# A minibinder against a bacterial ester cyclase

The target was a bacterial ester cyclase: MDHAATVRRLYDLLSAGDVDRFGELLADDFVEHEETPGLAPTKEGVKAFFRMYLAAFPDLRMEPEDVLVSGDKAVARVRATGTHQGEFMGIPATGRSVDVQLIDIFRFGDGLVREHWGVIDALAMMQQLGVVPEGPPA

The starting minibinder was: GLTPMQRGFLAEVLDAYVRRFRRKHPELSAEEAARAMADGFDESYDRVWSGEPPAEKRRALRDVRRELYRQLSGYDPAVAEEFREIVRRR

Here is the predicted structure of the unmutated complex.
């Protein structure tokens, strides 16, 4: 399978809110390297994270702006947007919008994602929500 | 109160904020920086939640604000009482 196409499908499924089909693209022995306290570093942990995130940002959109493939790995630079309409990390809905960058790295095996590394600009997100000072530059 | 996940998330965000703030304001002492950051958090919350927030949100907002100030107090114990007083008044 084309790894770039699989990566773009992952984000399309998340933007559609289809966490179950998103999970079908991850191997049963998938390992998450981006640690979230309180969530297992597994397929079920990642699905739980995105269910929580979609509850807070029901209009989540994840748009890959660059996808690079090398061997069994792909790297995506992604723009994530959404409106804060539910509780997120203890913060009640603010009604504010977020627009942040992510970098994701995927390793593939047998057409499925087997590992993920990633970073998200969480500080920028909290500044855009007005919870932390120094919001995004004008 | 906040769950361990929520506290961990806020700690990571606050750590990033403090490091960036200190880089941008190297002329400020630790005490001056802590006071400026606490003032910034108060202003930020006032901007988002101007007026009295709905009752169902007030407890959650108090928990988040209290946790942020608790972590800031750990940054410089010499100003810890001032941070606690700010939280108590809000």
């Amino acid at each position: 399978m084309d790894h770039a196409a699989t990566v773009r499908r992952l984000y399309d499924l998340l933007s559609a809110g289809d966490v179950d089909r998103f999970g079908e693209l991850l191997a049963d022995d998938f390992v998450e390297h981006e640690e979230t306290p309180g969530l297992a570093p597994t397929k079920e942990g990642v699905k739980a994270f995105f269910r929580m995130y979609l509850a807070a940002f029901p209009d989540l959109r994840m748009e890959p702006e660059d996808v690079l493939v090398s061997g069994d790995k792909a790297v995506a630079r992604v723009r994530a947007t959404g409106t804060h309409q539910g509780e997120f990390m203890g913060i009640p809905a603010t009604g504010r919008s977020v627009d942040v960058q992510l970098i994701d790295i995927f390793r593939f095996g047998d057409g499925l994602v087997r590992e993920h590394w990633g970073v998200i600009d969480a500080l920028a997100m909290m500044q855009q929500l007005g919870v932390v000072p120094e919001g995004p530059p004008a | 109160g906040l769950t361990p996940m929520q506290r961990g998330f806020l700690a990571e965000v606050l750590d990033a904020y403090v490091r960036r703030f200190r880089r941008k304001h190297p002329e400020l002492s630790a005490e001056e920086a802590a006071r400026a950051m606490a003032d910034g958090f108060d202003e930020s919350y006032d901007r988002v939640w101007s007026g009295e927030p709905p009752a169902e949100k007030r407890r959650a907002l108090r928990d988040v604000r209290r946790e942020l100030y608790r972590q800031l107090s750990g940054y410089d114990p010499a100003v810890a009482e001032e941070f606690r007083e700010i939280v108590r008044r809000r």

All structures and outcomes here came from computation, not from experiment.

## Helices 1 and 3

The first design mutated the binder from Q to L at position 6 and Y to K at 17, both in helix 1. Q6 had hydrogen-bonded to target E87, while Y17 lay against target L123, V132 and P133. With these mutations, the binder was predicted to bind far less tightly. No reliable pose emerged. Lysine probably covered that hydrophobic patch poorly, though either mutation could have been responsible.

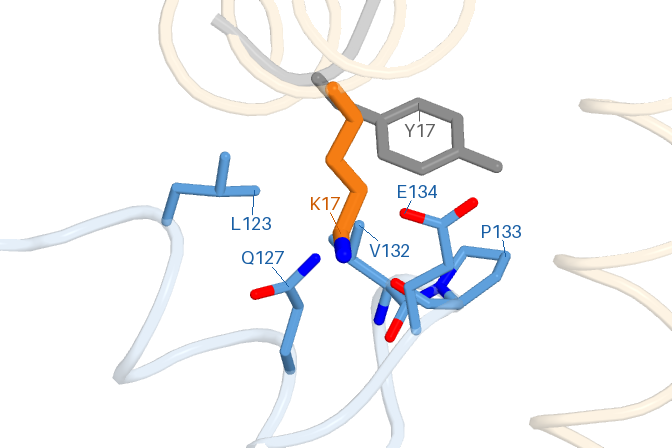
Y to K at position 17, overlaid on the earlier pose, with the old side chain gray, the new one orange and target residues, including L123, V132 and P133, blue. These views use one predicted model apiece and draw its polar contacts as dashes; the text follows the consensus of the predictions, so the two can differ.

Next came F to Y at position 9 and, in helix 3, K to L at 57, L to G at 61 and L to Q at 68. F9 had sat among target F88, M89, A122 and M126; K57 and L61 met target P92, and L68 grazed target V131. The computed verdict was strongly unfavorable. The binder could not be placed with confidence, perhaps because a hydroxyl entered a greasy pocket or glycine weakened the helix.

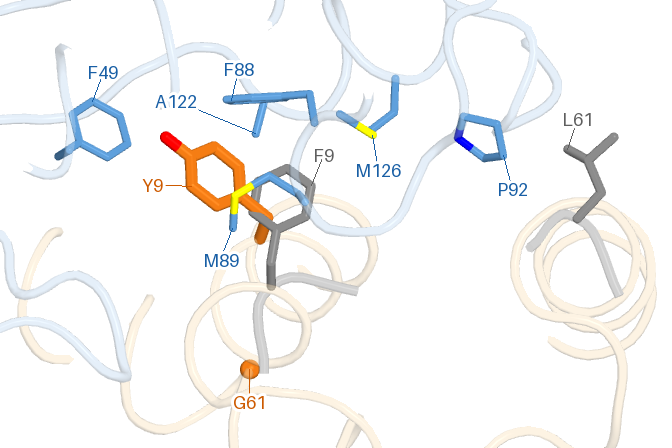
F to Y at position 9 and L to G at 61, with target F88, M89, P92 and M126.

Another design paired Y to R at position 17, on the target's L123 patch, with A to P at 60, which had touched target P92. This binder was predicted to underperform the running best, still the starting design, by a wide margin. Its pose was uncertain. Proline likely disrupted helix 3, and a charge had again replaced the ring at 17.

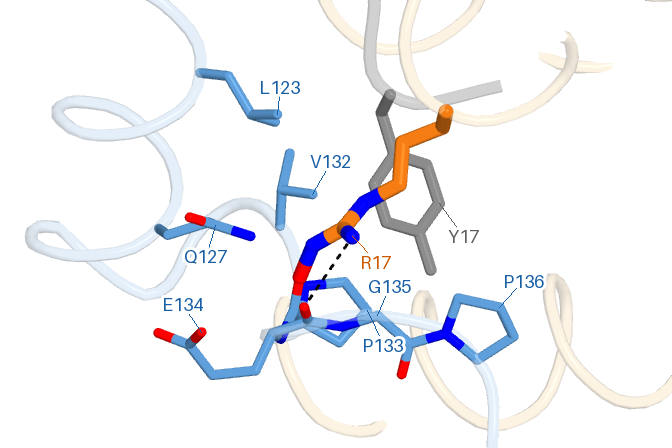
Y to R at position 17, with target L123, V132 and P133.

## Around the target's P92 and G130 loops

The following design changed W to Y at position 49 in helix 2 and K to H at 57. W49 had rested on target P92 and T94, and K57 had also hydrogen-bonded to the backbone of target A93. Following these mutations, the binder was expected to bind more tightly, and it became the running best. Y49 only brushed target T94 and H57 kept target P92, while binder Y45 gained a hydrogen bond to the backbone of target V131. The smaller ring may have let helix 2 settle differently, but neither mutation was tested alone.

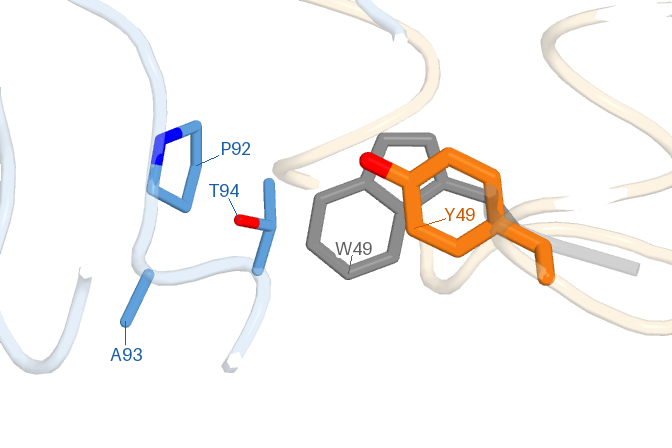
W to Y at position 49, with target P92, A93 and T94.

Onto that went Q to E at position 6, V to I at 13, L to I at 14 and F to L at 41. Q6 had touched target M89 and G90, V13 target A122, L123 and M126, and F41 target V132 and P133; L14 grazed target V132. With these mutations, modelled binding was much weaker. The isoleucines kept the old contacts, but E6 sat near target E87 and L41 lost target V132, suggesting charge repulsion and thinner packing.

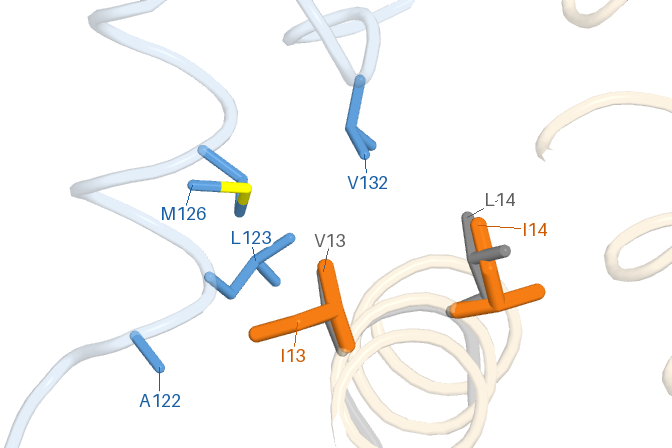
V to I at position 13 and L to I at 14, with target A122, L123, M126 and V132.

Then came M to L at position 5, Q to R at 6, L to R at 10 and A to L at 36. M5 had contacted target T36, L39, M52 and M89, sharing the last with Q6; L10 skimmed target M126, and A36 target P136. The predicted verdict was very unfavorable. R6 made a salt bridge with target E87, yet binder F9 lost target F88 and binder S44 lost its hydrogen bond to target G130. Placing R10 beside hydrophobic surface may also have hurt.

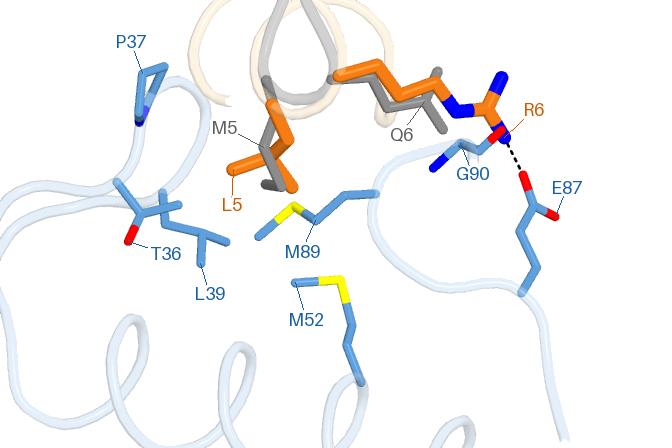
M to L at position 5 and Q to R at 6, with target L39, M52, E87 and M89.

The next design took A to S at position 36, S to A at 44, H back to K at 57 and R to L at 84. A36 had grazed target P136, S44 had engaged target G130 and P133, and H57 target P92; R84, in helix 4, had no lasting partner. This binder was predicted to outbind the running best and replaced it. The new residues made little or no contact, but binder H25 gained a hydrogen bond to the backbone of target P136, and binder V48 reached target P92 and T94. The benefit was probably indirect.

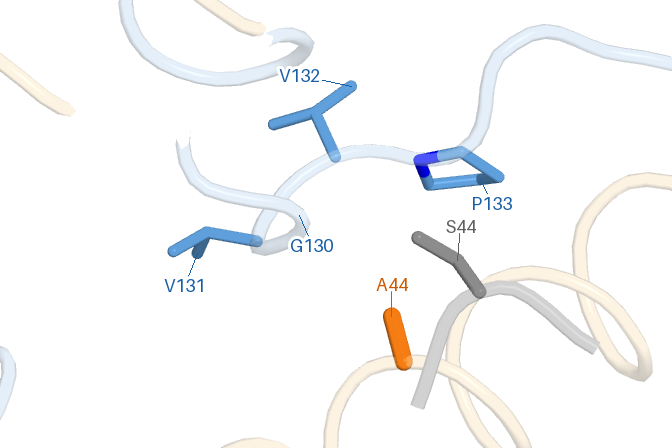
S to A at position 44, with target G130 through P133.

## The pocket around binder F9 and its flanks

F to S at position 9 was then combined with R to Y at 20. F9 had filled its pocket, now including target M125, and R20 had formed a salt bridge with target D121. Following these mutations, the binder was expected to bind far less tightly. S9 reached only target M89, and Y20 made just glancing contacts. Both the emptied pocket and the lost charge pair plausibly contributed.

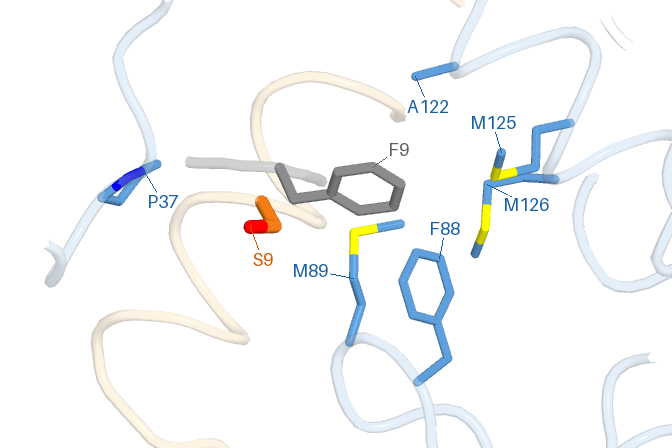
F to S at position 9, with target F88, M89, A122, M125 and M126.

Another design changed F to M at position 9, R to H at 20, Y to S at 45 and E to D at 52. Besides the pocket and salt bridge, this involved Y45 on target V131 and loop residue E52 on target P92. With these mutations, predicted binding fell steeply. The pose shifted, M9 turned toward target T36 and M52, and the other three lost most or all contact. A flexible hydrophobic chain seemed a poor substitute for the ring.

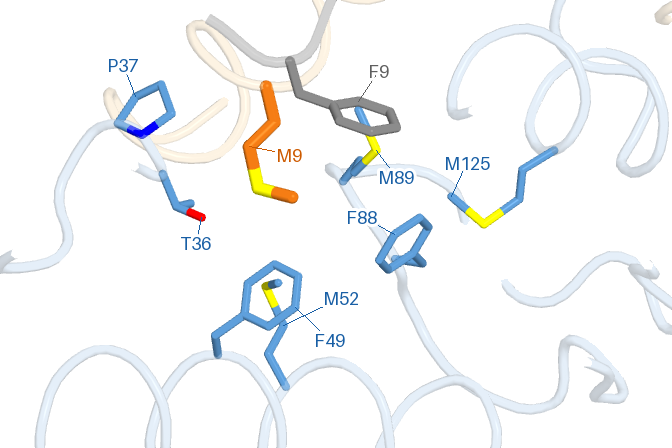
F to M at position 9, with target T36, M52, F88 and M89.

Next were M to F at position 5, which had lain by target L39 and M52, and Y to K at 45, which had covered target V131. The computed verdict was unfavorable. F5 kept methionine's partners and added target F49, whereas K45 held nothing steadily, so uncovering target V131 was the likelier cost.

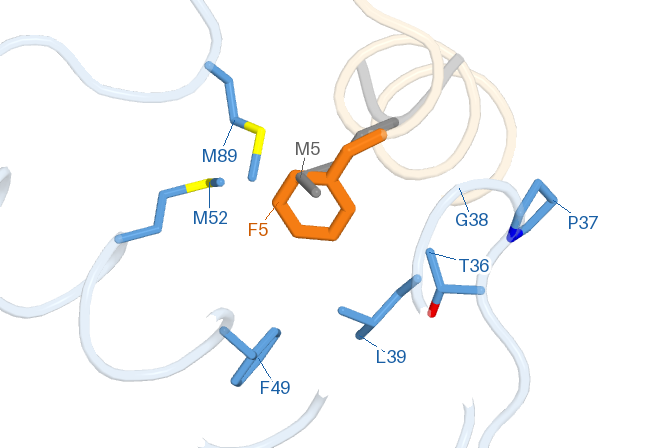
M to F at position 5, with target T36, L39, F49, M52 and M89.

## The target's tail and the hydrophobic face

H to V at position 25 came with S to I at 36. H25, in a loop, had leaned on target P136 and bonded to its backbone, while S36 barely reached that proline. This binder was predicted to fall far short of the running best. No dependable pose was found; valine's inability to make that hydrogen bond was one possible cause.

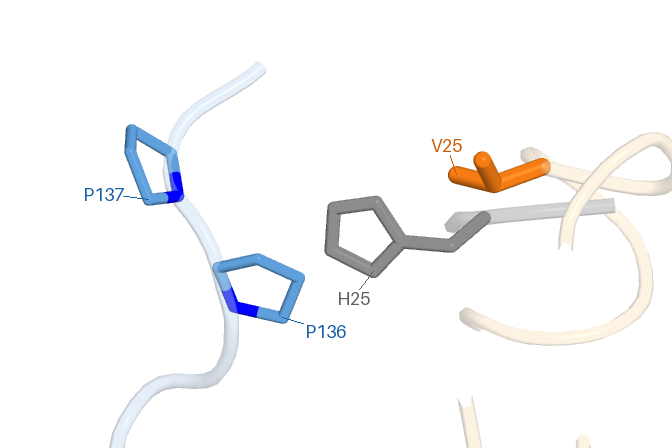
H to V at position 25, overlaid on the earlier pose, with target P136 and P137.

The next mutations were F to P at position 9, S to E at 36, V to I at 48 and E to R at 52. F9 had occupied the pocket and S36 skimmed target P136; V48 met target P92, T94 and V131, and E52 target P92. Following these mutations, the binder was expected to bind less tightly. P9 scarcely touched target M89 and I48 lost target T94, though E36 settled against target P136 and R52 kept its partner. The vacated pocket probably mattered, but the contacts did not explain why the loss was milder than with other F9 replacements.

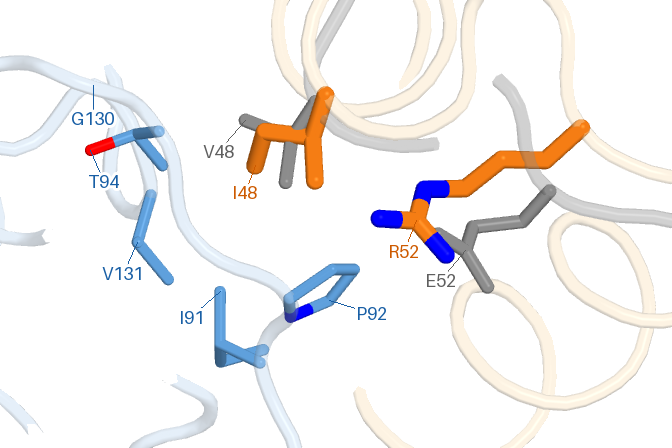
V to I at position 48 and E to R at 52, with target P92, T94 and V131.

V to M at position 13 was paired with E to L at 52. V13 had nestled against target A122, L123 and M126, and E52 against target P92. With this pair, modelled binding was weaker. L52 kept its contact, while M13 traded target A122 for V132, hinting that a longer side chain fitted less snugly.

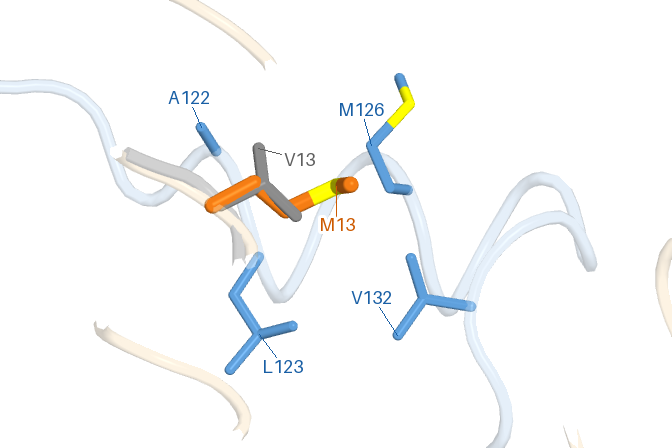
V to M at position 13, with target A122, L123, M126 and V132.

Then came R to E at position 20, F to V at 21, H to N at 25 and Y to E at 45. R20 had paired with target D121, F21 and H25 had held target P136, and Y45 target V131. The predicted verdict was heavily unfavorable. The binder shifted and all those contacts faded or vanished. An acid likely suited the neighborhood of target D121 poorly, and the smaller residues probably released the target's tail.

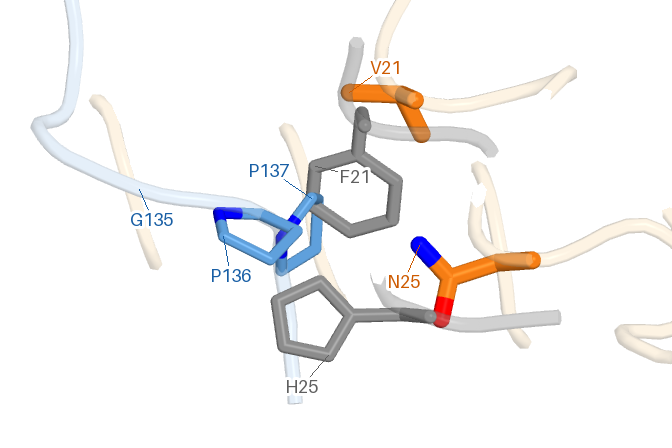
H to N at position 25 and F to V at 21, with target G135, P136 and P137.

Another design changed F to N at position 9 and V to Y at 13, neighbors that had shared target A122 and M126. This binder was predicted to trail the running best badly. N9 hydrogen-bonded to the backbone of target M89 but left the rest of the pocket, and Y13 gained target I91 and V132 while losing L123. A ring one turn along apparently could not stand in for F9.

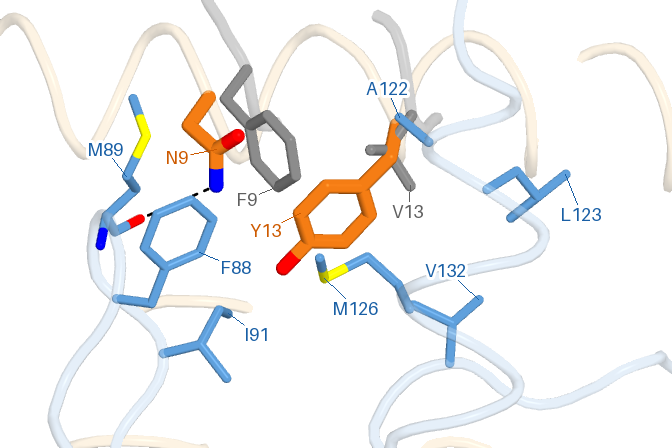
V to Y at position 13 and F to N at 9, with target M89, I91, A122, M126 and V132.

Q to L at position 6 accompanied R to M at 20, F to Y at 21 and Y to V at 49. Q6 had met target M89, R20 target D121 and F21 target P136; Y49 by now lay on target P92 and bonded to the backbone of target G90. Following these mutations, the binder was expected to bind much less tightly. L6 added target I91 and Y21 kept its partner, but the salt bridge disappeared and V49 disengaged, which seemed the likelier causes.

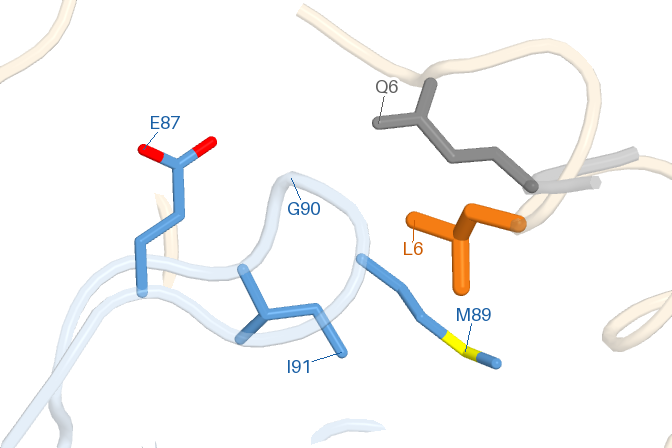
Q to L at position 6, with target E87, M89, G90 and I91.

A further design combined Q to Y at position 6, R to L at 20, H to M at 25 and F to L at 41. Their target partners had included M89, D121, P136 and V132, respectively. With these mutations, predicted binding was far weaker. The pose was too uncertain to read, though removing both a salt bridge and a hydrogen bond was a plausible reason.

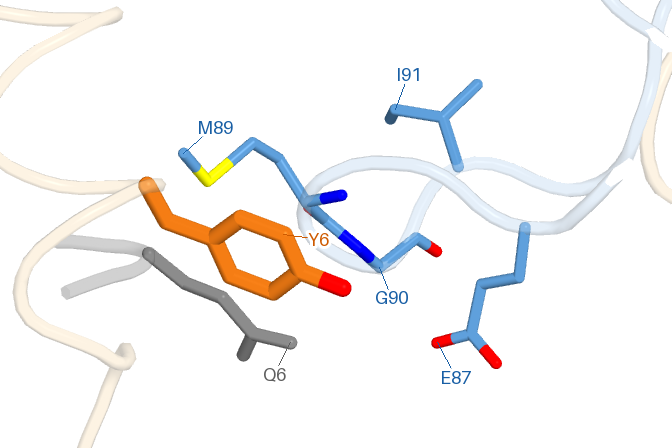
Q to Y at position 6, overlaid on the earlier pose, with target E87, M89, G90 and I91.

## The whole interface

The best design overall was the seventh: GLTPMQRGFLAEVLDAYVRRFRRKHPELSAEEAARSMADGFDEAYDRVYSGEPPAEKRRALRDVRRELYRQLSGYDPAVAEEFLEIVRRR

It carried A to S at position 36, S to A at 44, W to Y at 49 and R to L at 84. Its interface was modelled with confidence, and it was predicted to bind far better than the start.

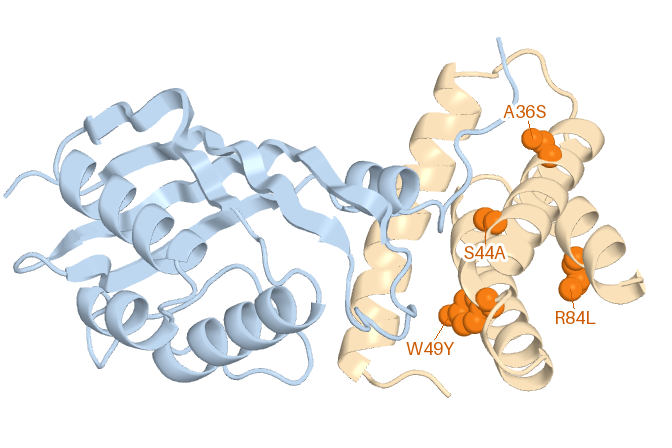
The final complex, with the target pale blue, the binder pale orange and side chains that differ from the start as orange spheres.

The predictions favored a hydrophobic face on binder helix 1: M5 by target L39 and M52, phenylalanine at 9 in the pocket around target F88 and M126, compact valine at 13, and Y17, joined by F41 from helix 2, over target V132 and P133. Around that core, they favored R20 opposite target D121, F21 and H25 on target P136, Y45 on target V131, and V48 and Y49 against the target's P92 loop.

They disfavored designs that replaced F9, put charges at 17 or 45, enlarged V13 or gave up the polar contacts of R20 and H25. Because mutations always came in groups, those assignments remained inferences. The predicted gains came from leaving helix 1 intact and adjusting residues elsewhere.